How does a small helical protein grip a surface where greasy and charged side chains lie side by side? Covering the greasy ones releases water, but covering a charge is costly unless something replaces the water it loses. That is the problem at this site on a PB1 domain-containing protein from Lamiales, where leucine and isoleucine sit among lysines and arginines on strands and nearby loops.

The target: MERHNSNLNNGNKVKLLCSYGGKILSRPTDHQLTYVGGDTKILAVDRTVKFSEIAAKLNSLCNRNDSSEISLKYQLPGEDLDALVSLIDDDDVEHMMVEYERMQRISTKPTRLRIFIFDISGPPLRR

The starting binder, 70 residues long: SEDIFEEFLKRFGSSNFKEILIDLFEDYFGGAPPELMQSFVSYFIENSGGEYNFDEFEEIFEEFVKKLNQ

Backbone model:
């Protein structure tokens, strides 16, 4: 008997946790950076997704108009929220997917790729 | 019970949170049995610092998984 999968096509898709409308704040007790407020939604994309498609899907997910006013960044597994990496073209998407797959191979737990959607004034990127 | 689950959802204020929880249970356990989900909700309420954001949720979920494996 086949197990009930979600409505997403899990066999061929990468699941993204997409956060928007919130802020990155430092927790007073341990100084850990956290993403506070906003919303987080699941988006499934093909491993081979191109930047224009993922950007369009992310805009639609957030109910924003289709404008180039958003900034996309992702979190590498194991890195903190002050080291988010920009997504601006197909090479960035490919690098993101390669890093995600590498971390999944070495991790003993499921690894999730987290994308942040900012207006043009996203958090500082160290690059 | 159901009051605990409803209180949990109310504090997050996001309609998408239940879907995220089910997806996490499917990834870690191969399914989302209602009783196991309720156990996690009870665990989360007892261990939350009150911020109710995704980072806190993820941290507590991973601790819950570790406890089940012990």

All structures and changes in binding here come from computation, not measurement. Each candidate makes one or more mutations in the baseline, the best binder so far, and is compared with it.

Q: Consider alanine in place of Glu26, asparagine in place of Asp27 and leucine in place of Phe54. Do they raise, lower or preserve predicted binding?

A: They lower it, leaving no reliable pose. In the baseline's second helix, Asp27 forms a salt bridge with target Arg112, while Glu26 has no steady partner. Phe54, in the fourth helix, rests on target Leu17. Losing the charge or the ring could each matter.

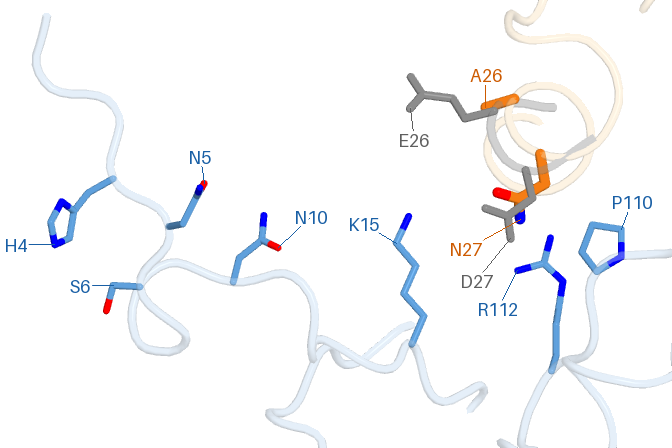
Asparagine in place of Asp27 and alanine in place of Glu26 near target Lys15, Pro110 and Arg112, with old side chains gray, new ones orange and target residues blue. Here and below, any dashes link polar atoms that lie close in one sampled model; the text counts only contacts that most of the models share.

Q: What's the predicted effect of arginine in place of Tyr28, serine in place of Asp55 and serine in place of Glu59?

A: Negative. The binder's placement becomes uncertain. Baseline Tyr28 lies against target Pro110, and Asp55 both pairs with target Arg114 and hydrogen-bonds to the backbone of target Tyr35. Glu59 has no stable contact. The mutations shift the binder's charge toward positive, plausibly a poor match for this basic site.

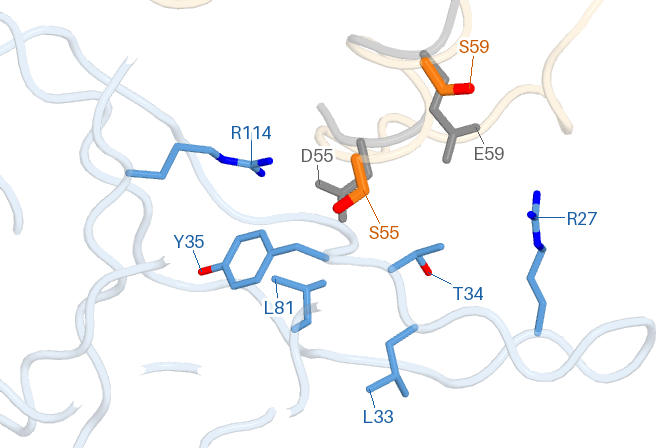
Serines in place of Asp55 and Glu59, with target Tyr35 and Arg114.

Q: Are leucines in place of Asp55 and Glu62 likely to make the binder stickier?

A: No, likely less sticky, with no convincing pose. These fourth-helix acids pair with target Arg114 and Lys109, respectively. Leucine can form neither salt bridge, though the loss cannot be assigned to one position.

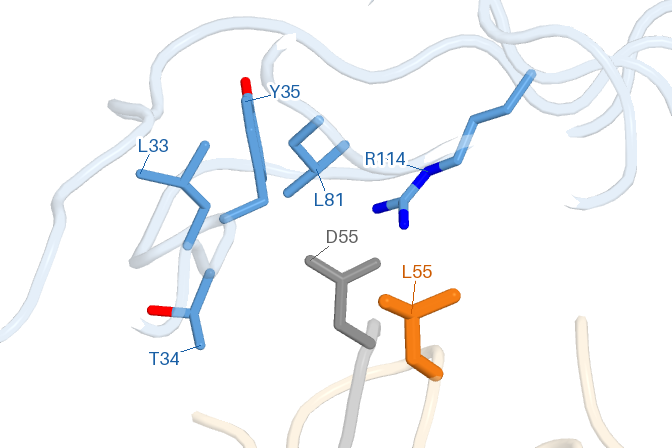
Leucine in place of Asp55, with target Tyr35 and Arg114.

Q: Consider lysine in place of Asn16. Does predicted binding rise, fall or hold?

A: It roughly holds, so the baseline stays. At this second-helix position, asparagine hydrogen-bonds to target Asp39 and touches target Lys41. Lysine leans on Asp39 and bonds to the backbone of target Gly38, apparently an even trade.

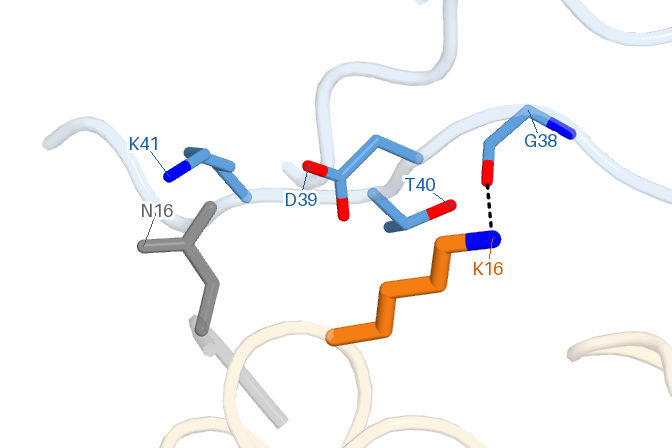
Lysine in place of Asn16, with target Gly38, Asp39 and Lys41.

Q: What's the computed effect of aspartate in place of Glu62?

A: Neutral. The shorter acid keeps the salt bridge to target Lys109 but no longer packs against it. Elsewhere, binder Ile20 reaches target Leu17 and binder Glu51 pairs with target Arg27. Either acid seems to serve, and the baseline stands.

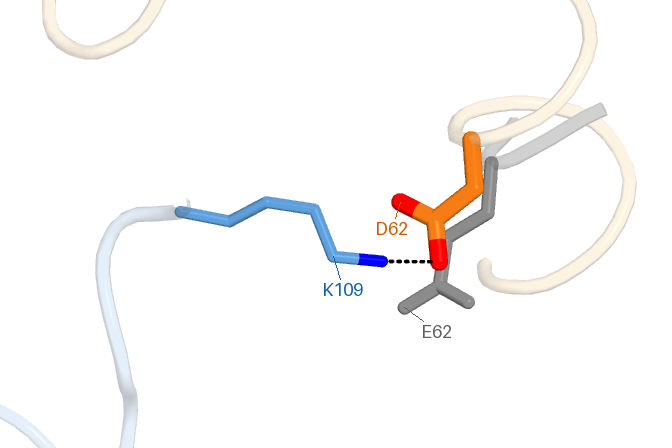
Aspartate in place of Glu62, with target Lys109.

Q: Is tyrosine in place of Gly30 likely to make the binder stickier?

A: No, likely about the same, and it is not kept. Neither residue at this loop position holds a steady contact with the target, so the ring seems to have nothing to grip.

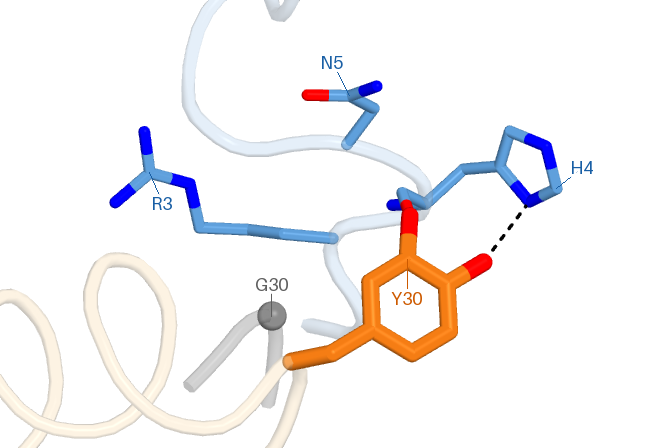
Tyrosine in place of Gly30, with target Arg3, His4 and Asn5.

Q: Consider glutamate in place of Gly30 and tyrosine in place of Asp55. Do they raise, lower or preserve modelled binding?

A: They lower it, and no dependable complex emerges. Gly30 has no lasting contact to lose, so suspicion falls on position 55, where a bulky neutral ring replaces the partner of target Arg114.

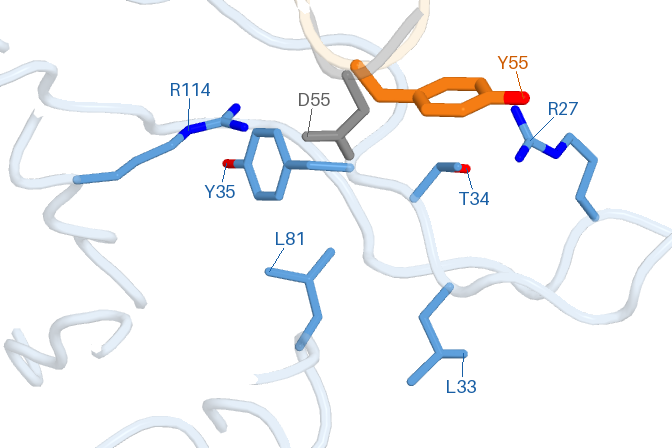
Tyrosine in place of Asp55, laid onto the baseline's pose, with target Tyr35 and Arg114.

Q: What's the predicted effect of tryptophan in place of Glu51?

A: Neutral. The glutamate, in a loop, has no steady partner, whereas tryptophan spreads over target Arg27, Pro28, Thr34 and Val36. More contact need not mean a better design, and the baseline is unchanged.

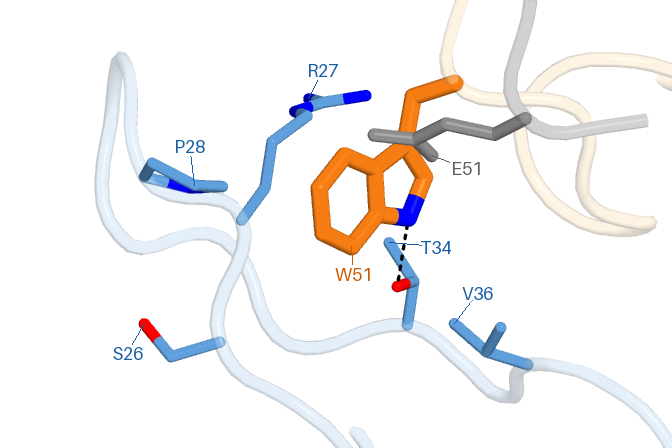
Tryptophan in place of Glu51, with target Arg27, Pro28, Thr34 and Val36.

Q: Are tryptophan in place of Leu24, methionine in place of Phe25 and aspartate in place of Asn53 likely to make the binder stickier?

A: Yes, likely stickier, and all three enter the baseline. Like leucine, Trp24 lies against target Arg112, but its broad ring may suit that flat, charged group better. Position 25 stays off the interface, and loop position 53 loses a faint touch on target Tyr35. Binder Phe17, Glu19 and Ile20 gain contacts with target Thr40, Lys41 and Leu17, respectively, while binder Glu62 stops packing on target Lys109. No single mutation can claim the credit.

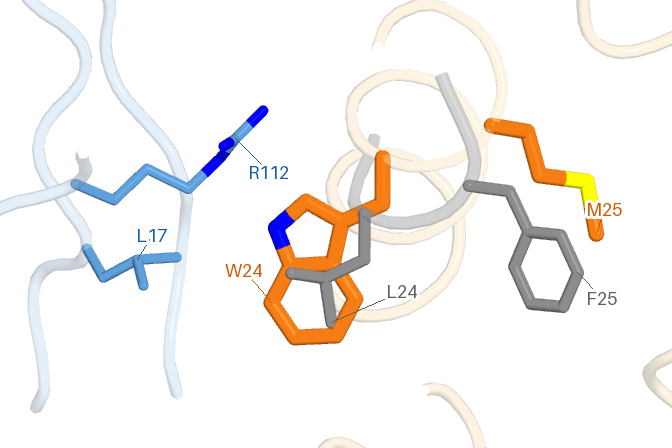
Tryptophan in place of Leu24 and methionine in place of Phe25, with target Leu17 and Arg112.

Q: Consider lysine in place of Ile20. Does it raise, lower or preserve predicted binding?

A: It lowers it sharply, with no trustworthy pose. From the second helix, Ile20 nestles against target Leu17, Thr40 and Ile42. Lysine would probably bury a charge in this largely nonpolar patch.

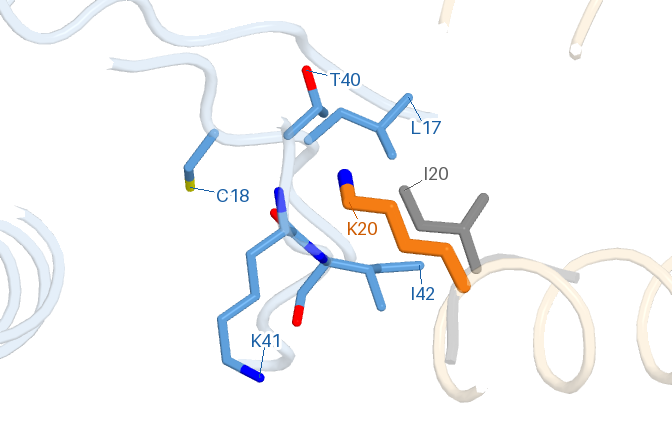
Lysine in place of Ile20, laid onto the baseline's pose, with target Leu17, Thr40 and Ile42.

Q: What's the computed effect of tyrosine in place of Asp27?

A: Strongly negative. The binder finds no clear seat. Baseline Asp27 now bridges target Lys15 and Arg112 while touching target Pro110, and tyrosine's hydroxyl is presumably no substitute for that charge.

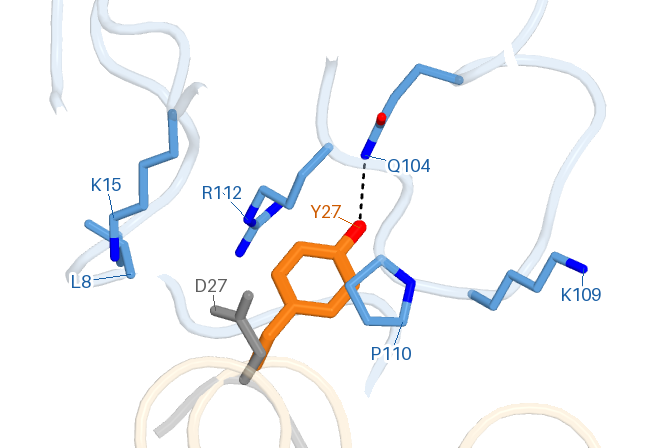
Tyrosine in place of Asp27, with target Lys15, Pro110 and Arg112.

Q: Is phenylalanine in place of Asp27 likely to make the binder stickier?

A: No, likely far less sticky, again without a credible pose. This ring cannot form the salt bridges either. Together with the asparagine candidate, the results suggest that position 27 needs its negative charge, though bulk may also hurt.

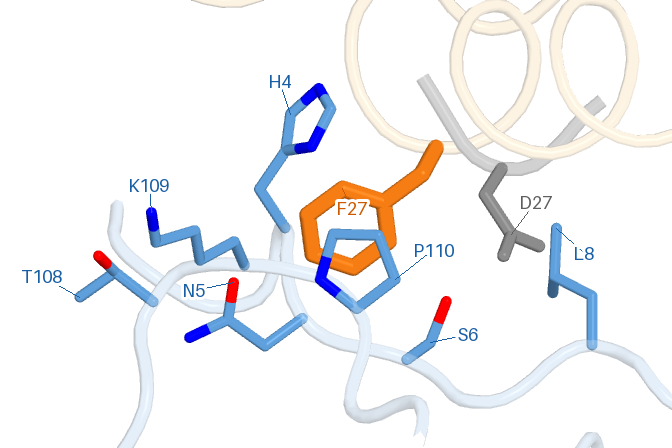
Phenylalanine in place of Asp27, with target Lys109 and Pro110.

Q: Consider lysine in place of Asn16 on the present baseline. Does predicted binding rise, fall or hold?

A: It falls. Lysine reaches target Gly38 and Asp39 as before, but the asparagine it replaces now hydrogen-bonds to target Tyr20 as well as Asp39. Binder Phe17 and Glu19 also lose hold of target Thr40 and Lys41. The same mutation seems to cost more when there is more to disturb.

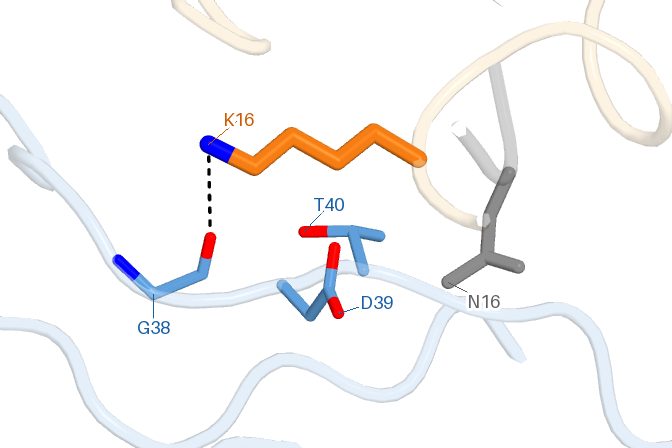
Lysine in place of Asn16, with the old binder laid onto the new pose, beside target Gly38, Asp39 and Thr40.

Q: What's the predicted effect of leucine in place of Asp23?

A: Negative. Leucine keeps this second-helix position against target Lys15 and Ile42 but gives up the salt bridges to Lys15 and Arg112. Binder Phe17 and Glu19 lose their contacts, while binder Asp53 and Asp55 gain ones with target Arg27 and Thr34. Leaving Lys15 without a polar partner here may be the cost.

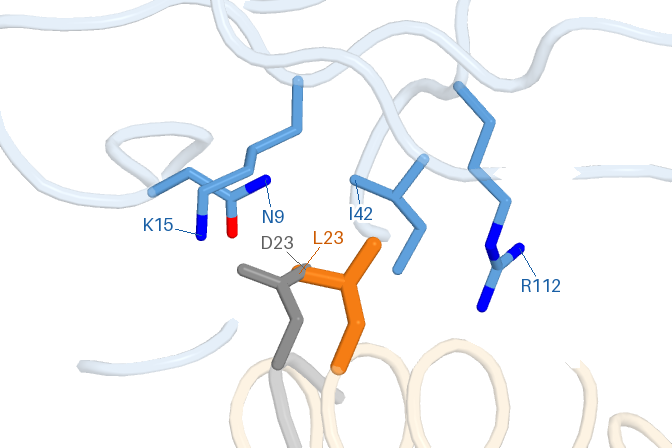
Leucine in place of Asp23, with target Lys15, Ile42 and Arg112.

Q: Is tyrosine in place of Phe17 likely to make the binder stickier?

A: Yes, likely stickier, and it joins the baseline. Phenylalanine rests on target Thr40, whereas tyrosine only grazes Thr40 and neighbouring Asp39. The contacts do not explain the gain.

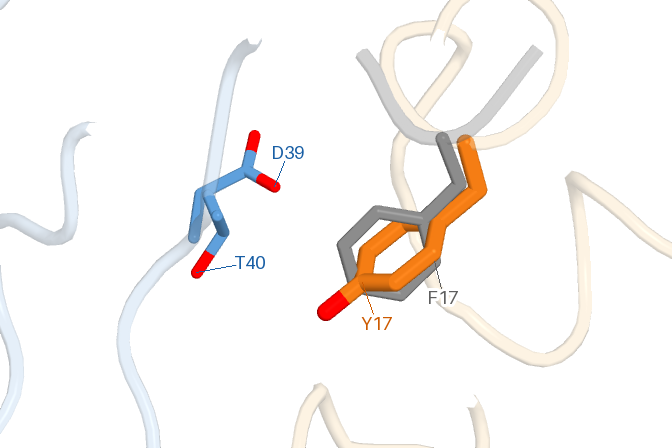
Tyrosine in place of Phe17, with target Asp39 and Thr40.

Q: Consider histidine in place of Asp23, leucine in place of Phe54 and tyrosine in place of Asp55. Do they raise, lower or preserve modelled binding?

A: They lower it greatly, and the pose is unresolved. The two acids pair with target Lys15, Arg112 and Arg114, and the ring of Phe54 now covers target Leu17, Thr40 and Arg114. Any of these losses could contribute.

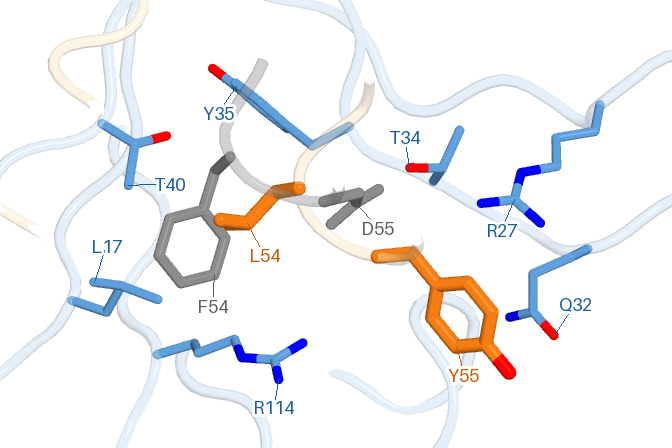
Leucine in place of Phe54 and tyrosine in place of Asp55, with target Leu17, Thr40 and Arg114.

Q: What's the computed effect of serine in place of Asp23 and glutamate in place of Lys66?

A: Positive, and both are kept. Serine trades aspartate's packing and salt bridges for a hydrogen bond to target Lys15. Target Arg112 also loses binder Asp27, but pairs instead with binder Glu58 and Glu62. Position 66, on that same fourth helix, has no steady contact either way, though its reversed charge may suit the basic site. The two effects cannot be separated.

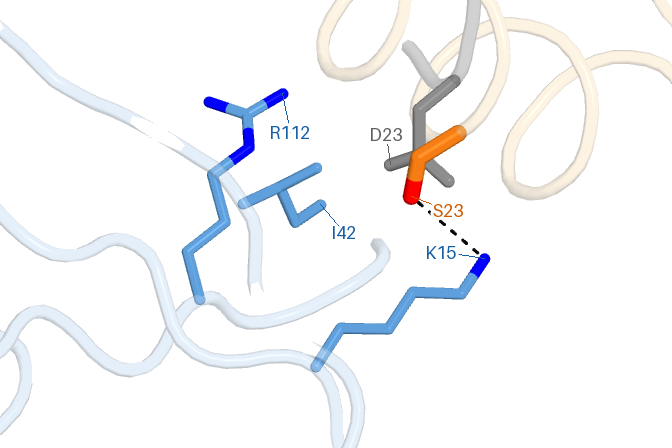
Serine in place of Asp23, with target Lys15, Ile42 and Arg112.

Q: Is aspartate in place of Glu19 likely to make the binder stickier?

A: Yes, likely stickier, so it is carried forward. In this baseline, the second-helix glutamate only brushes target Lys41 and Ile42, and aspartate brushes just Ile42. Such faint contacts leave the improvement unexplained.

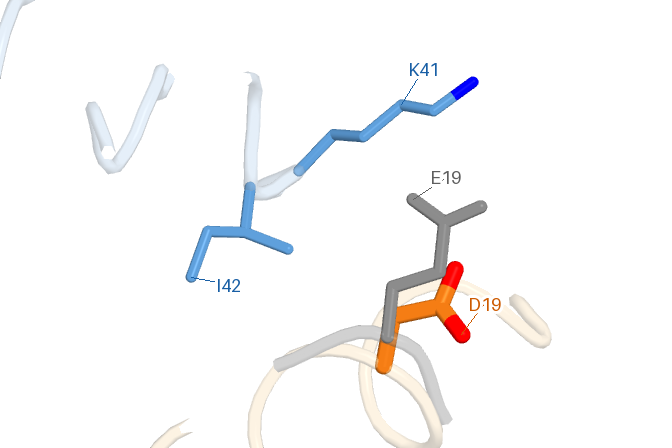
Aspartate in place of Glu19, with target Lys41 and Ile42.

Q: Consider glutamate in place of Ser23 and glutamine in place of Tyr28. Does predicted binding rise, fall or hold?

A: It falls steeply, with no settled pose. Ser23 hydrogen-bonds to target Lys15, while Tyr28 lies on target Pro110 and now bonds to target Arg112. Glutamate may be too long for its spot, or the missing ring may be responsible.

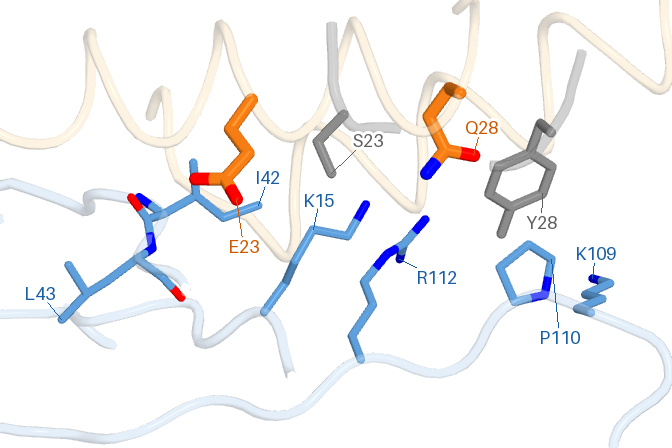
Glutamate in place of Ser23 and glutamine in place of Tyr28, laid onto the baseline's pose, with target Lys15, Pro110 and Arg112.

The best design carries Tyr17, Asp19, Ser23, Trp24, Met25, Asp53 and Glu66. It is predicted to bind far better than the starting binder, with a confidently modelled interface.

Its sequence: SEDIFEEFLKRFGSSNYKDILISWMEDYFGGAPPELMQSFVSYFIENSGGEYDFDEFEEIFEEFVEKLNQ

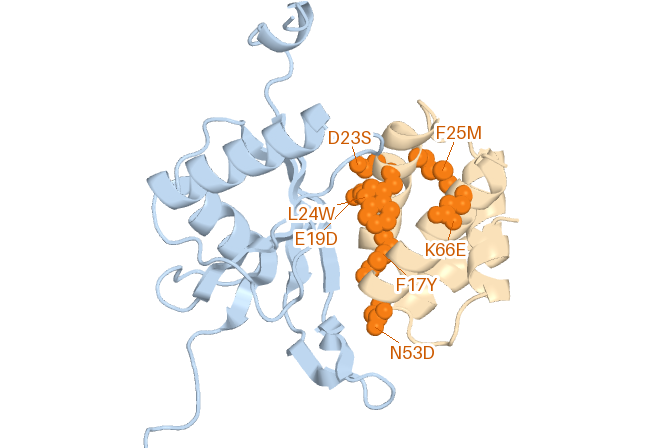
The whole final complex, with the target pale blue, the binder pale orange and side chains that differ from the start as orange spheres.

For this target, the predictions favor a nonpolar centre bordered by acids. Binder Ile20, Trp24 and Phe54 converge on target Leu17, with Ile20 also covering target Thr40 and Ile42. The rings of binder Trp24, Phe54 and Tyr28 lie against target Arg112, Arg114 and Pro110, respectively. Around them, binder Asp27 pairs with target Lys15, Asp55 with Arg114, and Glu58 and Glu62 with Arg112. Small polar side chains complete the edge: binder Ser14 and Asn16 bond to target Asp39, and binder Ser23 to target Lys15.

The predictions argue most clearly against lysine at binder position 20 and aromatic rings at 27, and also against leucine at 23 and, in the refined interface, lysine at 16. They favor keeping Tyr28, Phe54 and Asp55 too, although these are only ever mutated in combination. Large rings at loop positions 30 and 51 bring no predicted benefit.